# Nanobody designs against a Eubacteriales GNAT family acetyltransferase

Target sequence: MIEEVIEVAKIQKCKRVWLITTNANVRAIRFYQKRGFNMKALYINAVNESRKIKPEIPILGYDNIPILHEIEFEKMI

Starting nanobody (VHH), numbered sequentially rather than by an antibody scheme: QVQLQESGGGLVQAGGSLRLSCAASERITNLFIMGWFRQGPGKEREFAAAIRTTFGRTYYADSVKGRFTISRDNDKNTVYLQMNSLKPDDTAVYYCAARGAGPFIIIEFEGNVDYWGQGTQVTVSS

The predicted pose of the binder on its target:
Amino acid sequence: MIEEVIEVAKIQKCKRVWLITTNANVRAIRFYQKRGFNMKALYINAVNESRKIKPEIPILGYDNIPILHEIEFEKMI
Amino acid sequence: QVQLQESGGGLVQAGGSLRLSCAASERITNLFIMGWFRQGPGKEREFAAAIRTTFGRTYYADSVKGRFTISRDNDKNTVYLQMNSLKPDDTAVYYCAARGAGPFIIIEFEGNVDYWGQGTQVTVSS
Repeated sequence: MIEEVIEVAKIQKCKRVWLITTNANVRAIRFYQKRGFNMKALYINAVNESRKIKPEIPILGYDNIPILHEIEFEKMI
Repeated sequence: QVQLQESGGGLVQAGGSLRLSCAASERITNLFIMGWFRQGPGKEREFAAAIRTTFGRTYYADSVKGRFTISRDNDKNTVYLQMNSLKPDDTAVYYCAARGAGPFIIIEFEGNVDYWGQGTQVTVSS
């Protein structure tokens, strides 16, 4: 659970938390922003680079959204 | 089960350089992310650097940014840490680390790591 990870990170005096999801994972994008994560970077076509190595990665994700990009989120804690 | 083996540690004078290597027992592109943690004398193990093995995005702790460079060689199943401008505060046991699946939460807390190496000592003298 992300809340548990954040609490442990605070106890360990960490400065920030990063995470990566994809453009097609719209539930994760909404979820992390509601919890104080900010989009730090967008990596256009990063999933297409992954497909060069793992061609079995699905083309379509949730609600038939093409899975193409990786999104990096950051929360300062 | 992934095995990680570090090498390249040693004694170096301040201002010097070392290159650490971490060899994996399988293709590193099968892993979501690889990187390095370090533990100095009397300190908690802390994040140093990581590389997203698929497309090469890198992450650095503020304390090493600009001095350390993480890289990969997919053909040798190896991740490297080039450490330049070393300071006595960089003295630590350096551990190779990997996470097998995403999403990955890259924090200064080691609880998100699936596989650890045995560690290699880096000592920086003044």

All structures and binding outcomes here are computed predictions, not measurements.

## Design 1: I107E + F109I

With I107E + F109I, the binder's engagement with the target is predicted to weaken. Both changes lie in CDR3, adding a charge and removing an aromatic ring. Neither version docks reliably, so contacts cannot explain the loss. The starting sequence remains the working design.

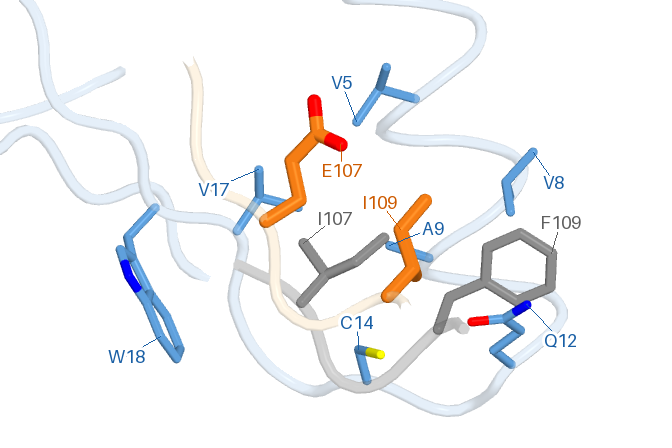
I107E + F109I near target Val5, Val17 and Trp18, with old side chains gray, new ones orange and target residues blue. Dashes in these pictures mark polar contacts in a single prediction; a bond that most other predictions lack is treated as absent in the text.

## Design 2: R52E + F104Y + F109I

After R52E + F104Y + F109I, the binder is predicted to bind more loosely. A CDR2 charge is reversed, while CDR3 gains a hydroxyl and loses a ring. The pose is still too uncertain to suggest a cause, and the changes are dropped.

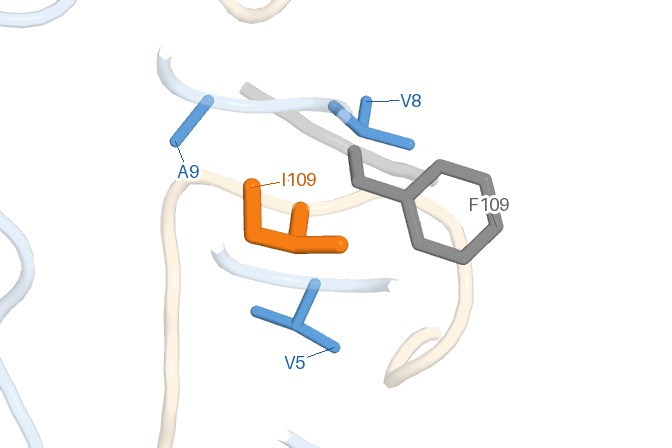
F109I near target Val5, Val8 and Ala9, with the old binder laid onto the new pose.

## Design 3: R52N + R57Q

Variant R52N + R57Q is predicted to lower affinity. Both CDR2 arginines become neutral amides, with no dependable pose before or after to explain the result. The arginines stay.

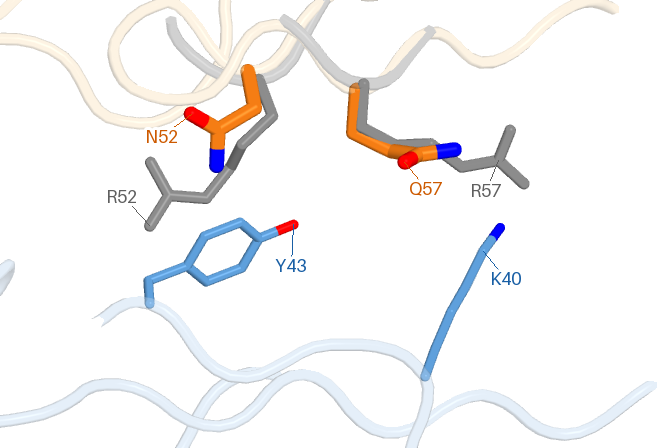
R52N + R57Q near target Lys40 and Tyr43, with the old binder laid onto the new pose.

## Design 4: F32Y + F55W

For F32Y + F55W, the computed consequence is a gain in binding. A credible pose now appears. The binder's Tyr32, in CDR1, rests against target Ile20 and Glu70 and hydrogen-bonds to Glu70, which phenylalanine's side chain could not do. In CDR2, Trp55 lies against the target's helical Ala46. Either change could be responsible, and both enter the working design.

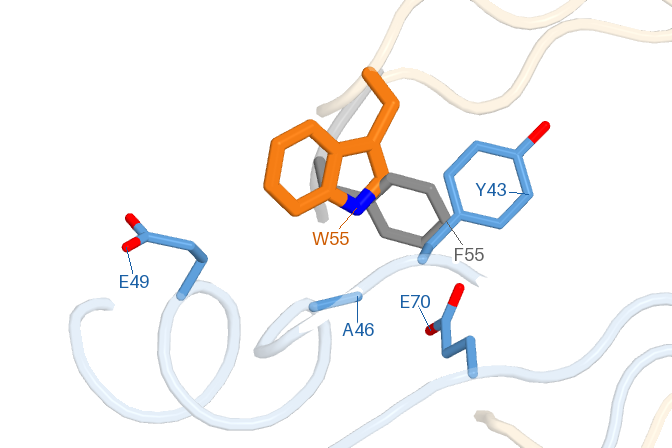
F55W beside target Tyr43, Ala46, Glu49 and Glu70.

## Design 5: I107M + F109W

Built from the working design, I107M + F109W is the weaker predicted binder. The binder's Ile107 had made a backbone hydrogen bond with target Trp18 and leaned on Trp18 and Ile20, while Phe109 met target Met1 and Val5. The variant has no reliable pose, perhaps because the longer side chains fit poorly, and is discarded.

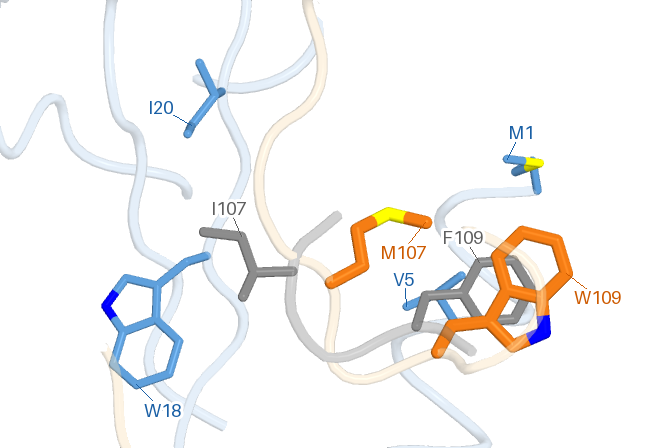
I107M + F109W near target Met1, Val5, Trp18 and Ile20, with the variant laid onto the earlier pose.

## Design 6: E108N + N112S

The predicted verdict on E108N + N112S is essentially unchanged binding. In CDR3, Glu108 had touched target Val17 and Trp18 and hydrogen-bonded to the Trp18 backbone. Asn108 gives up Val17 but also bonds to the target's Arg16 backbone. Ser112 loses a marginal contact with target Met1. Gains and losses may cancel, and neither change is kept.

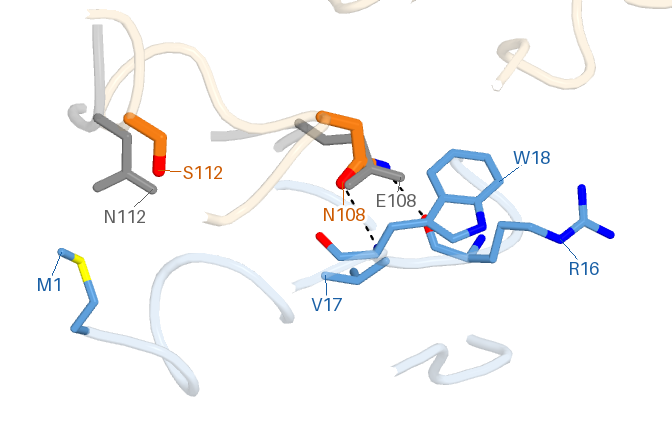
E108N + N112S near target Met1, Arg16, Val17 and Trp18.

## Design 7: I105V + F109D

If the binder takes on I105V + F109D, its engagement is expected to be impaired. In CDR3, Ile105 had packed against target Ile20 and paired with its backbone, whereas Val105 only grazes target Trp18 and Leu19. Asp109 exchanges hydrophobic contact with target Met1 and Val5 for faint contact with Val8 and Gln12. The loop seems to sit less well here, and the working design stands.

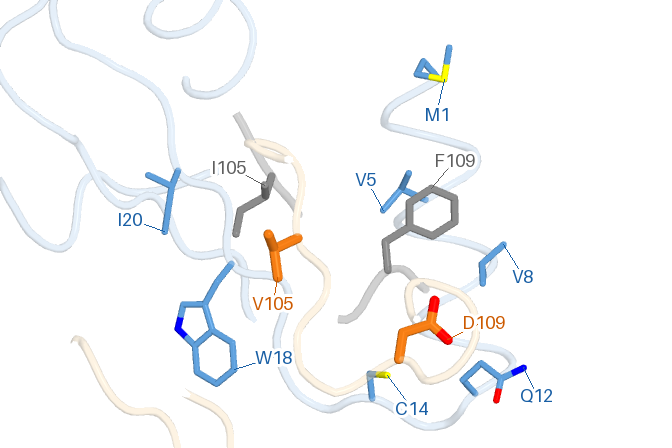
I105V + F109D near target Met1, Val5, Gln12, Trp18 and Ile20.

## Design 8: F104I + I106D

After F104I + I106D, the binder is predicted to bind far more loosely. In CDR3, Phe104 had lain against the target's Tyr32, and Ile106 against its Ile2 and Val5. No trustworthy pose survives. Losing the ring or placing a charge against hydrophobic residues could each be costly. Both changes are dropped.

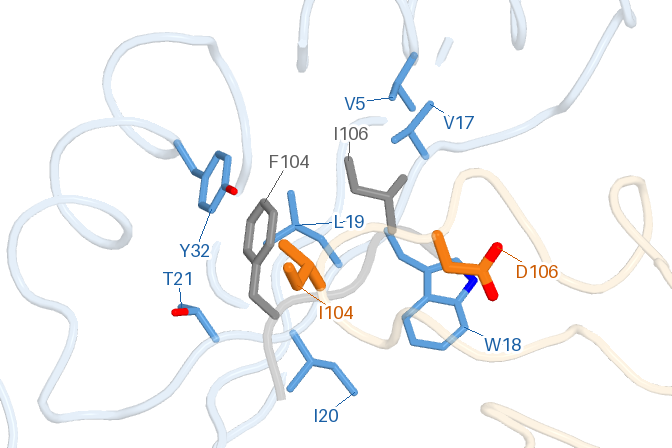
F104I + I106D near target Val5, Leu19 and Tyr32.

## Design 9: P103L + E108G

Variant P103L + E108G is predicted to roughly preserve affinity. In CDR3, Leu103 keeps proline's contact with target Thr22 and also reaches Ile57 in a target loop. Gly108 loses glutamate's hold on target Val17 and Trp18, which may offset that packing. The working design is unchanged.

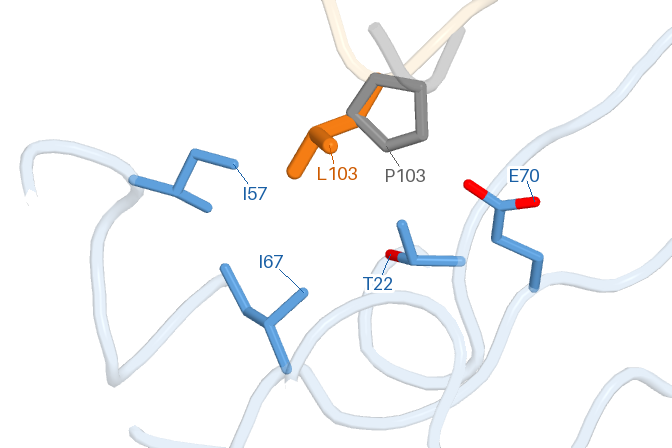
P103L beside target Thr22, Ile57 and Ile67.

## Design 10: R52Y + I105W

For R52Y + I105W, the computed consequence is a large loss of binding. The binder's Arg52 had formed a salt bridge with target Glu70, which tyrosine cannot replace. Tryptophan may also be too bulky where binder Ile105 paired with target Ile20. The pose becomes uncertain, and neither change is kept.

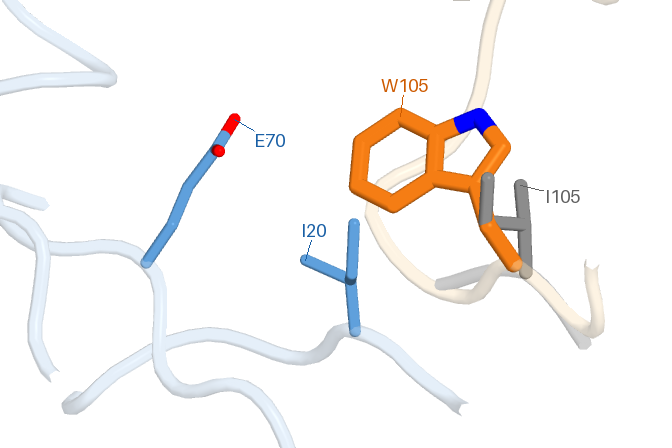
I105W near target Ile20 and Glu70, with the variant laid onto the earlier pose.

## Design 11: Y32D + R57Y

Against the working design, Y32D + R57Y is a much weaker predicted binder, without a dependable pose. The binder's Arg57 had formed a salt bridge with target Glu72, and both touched and hydrogen-bonded to target Tyr43. Tyrosine removes that positive charge, while Asp32 puts a negative one where binder Tyr32 bonded to target Glu70. Both plausibly clash with the needs of this acidic patch, and both are dropped.

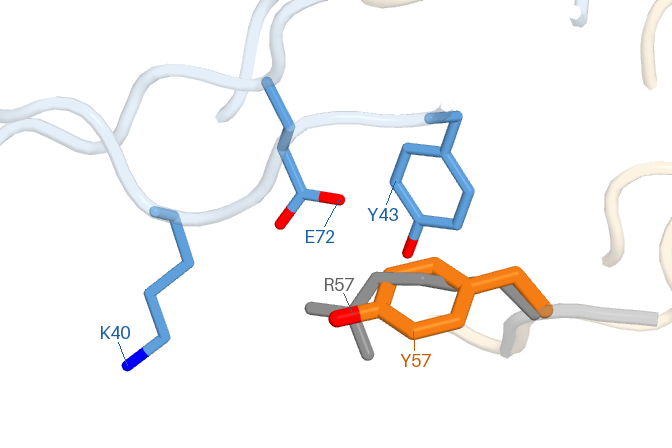
R57Y near target Lys40, Tyr43 and Glu72, with the variant laid onto the earlier pose.

## Design 12: W55G + I105V + F109D

The predicted verdict on W55G + I105V + F109D is reduced binding. This repeats design 7 and also removes the binder's ring against target Ala46. Design 7 kept a pose and this one does not, suggesting that Trp55 helps seat the binder. The working design stands.

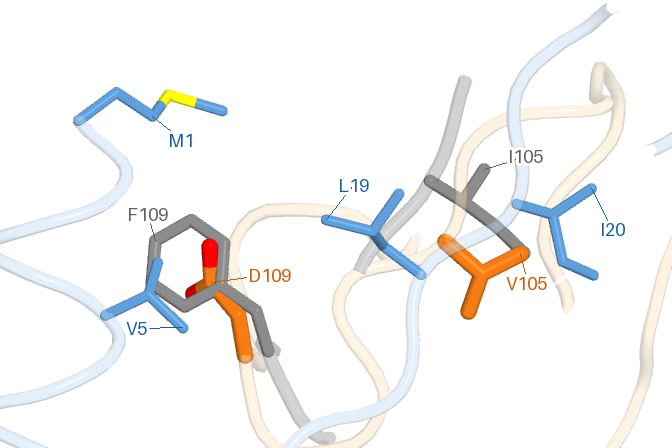
I105V + F109D near target Met1, Val5, Leu19 and Ile20, with the variant laid onto the earlier pose.

## Design 13: P103L + E108N

With P103L + E108N, engagement is expected to be enhanced. The binder's Leu103 again spans target Thr22 and Ile57, and Asn108 hydrogen-bonds to the backbone of target Arg16 and Trp18. Binder Ala101 and Phe104 gain contacts with target Ile53 and Leu19, respectively. Design 9 differs only by glycine at 108, so asparagine's bonds may help here. Both changes are carried forward.

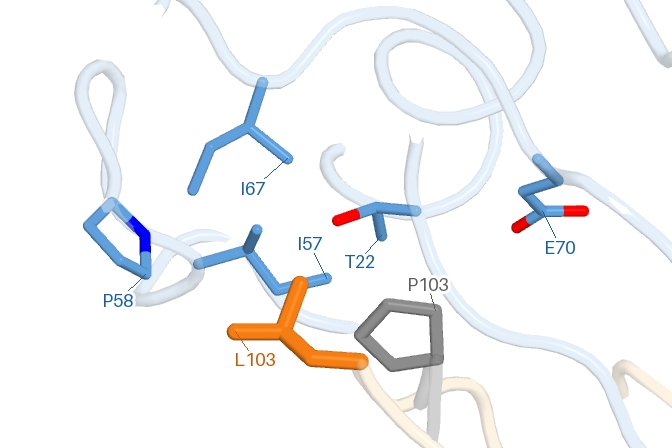
P103L beside target Thr22, Ile57, Pro58 and Ile67.

## Design 14: A101P + I105V + F109D

After A101P + I105V + F109D, the binder is predicted to bind more tightly. In CDR3, Pro101 keeps alanine's contacts with the target's helical Ser50 and Ile53 and may stiffen the loop. Val105 now retains the backbone bond to target Ile20, and Asp109 trades packing on target Val5 for a hydrogen bond to Gln12. I105V + F109D fared worse in designs 7 and 12, so the proline, the changes from design 13, or both may make the difference. All three changes join the working design.

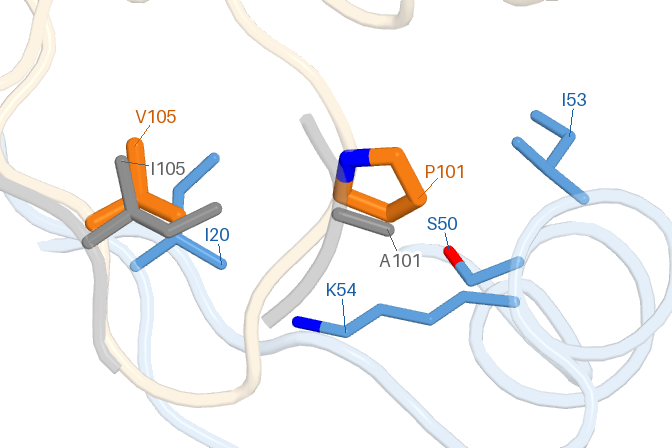
A101P + I105V beside target Ile20, Ser50, Ile53 and Lys54.

## Design 15: I33L + N108G

Variant I33L + N108G is predicted to leave affinity about the same. Binder position 33, in CDR1, makes no lasting target contact either way. Gly108 loses the bonds to target Arg16 and Trp18, so these appear dispensable in this setting. Neither change is kept.

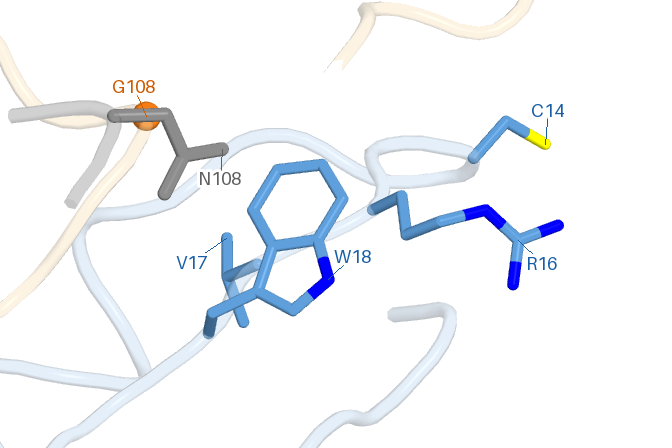
N108G beside target Cys14, Arg16, Val17 and Trp18.

## Design 16: T53S + V113Y

For T53S + V113Y, the computed consequence is a gain in binding. Neither binder position, 53 in CDR2 or 113 in CDR3, holds a steady target contact before or after. Elsewhere, binder Leu103 reaches target Val47 and framework Asp62 meets target Lys15, while binder Arg57 loses its packing against target Tyr43. The contacts do not clearly explain the gain. Both changes are kept.

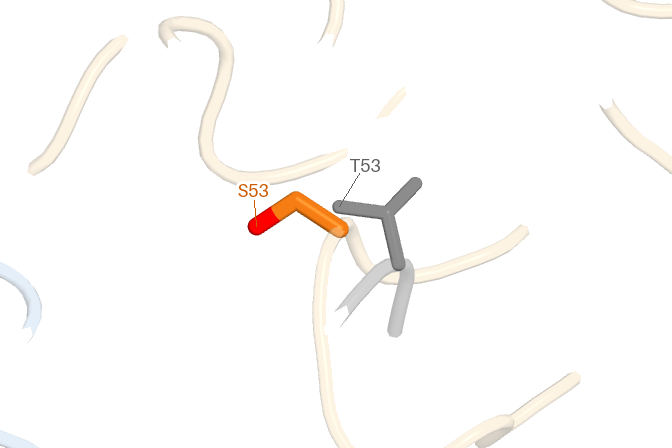
T53S, with no target residue close enough to be drawn.

## The final design

Design 16 is the best overall, with a confident modelled interface and far better predicted binding than the start. It carries F32Y + T53S + F55W + A101P + P103L + I105V + E108N + F109D + V113Y.

Final sequence: QVQLQESGGGLVQAGGSLRLSCAASERITNLYIMGWFRQGPGKEREFAAAIRSTWGRTYYADSVKGRFTISRDNDKNTVYLQMNSLKPDDTAVYYCAARGPGLFVIINDEGNYDYWGQGTQVTVSS

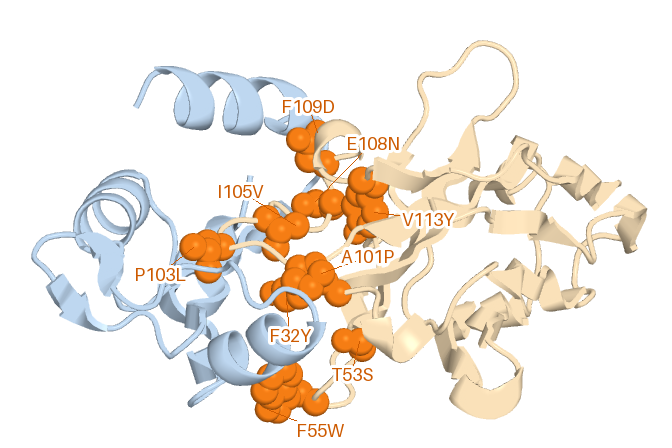
The whole final complex, with the target pale blue, the binder pale orange and side chains that differ from the start as orange spheres.

## What this target wants

The predictions favor a CDR3 that pairs with the target's strand, with compact hydrophobic residues at binder positions 105 and 107 making backbone bonds to Ile20 and Trp18. Binder Asn108 extends the bonding but seems optional. They also favor nonpolar packing nearby: binder Pro101 against target Ser50, Ile53 and Lys54, Leu103 among target Thr22, Val47, Ile57 and Ile67, and Phe104 against target Leu19, Thr21 and Tyr32.

The target's acidic patch appears to want positive charges and hydrogen-bond donors: binder Arg52 and Tyr32 for Glu70, and Arg57 and Tyr59 for Glu72. Binder Trp55 supplies a large ring against target Tyr43 and Ala46, and Asp62 forms a salt bridge with target Arg16.

The predictions disfavor designs that remove either CDR2 arginine, strip the ring from binder position 55 or 104, put tryptophan at 105, or place acids at 32, 106 or 107. These changes all came in combinations, so their individual costs are inferred. Context also matters, since I105V + F109D appears in both weaker and stronger predicted binders.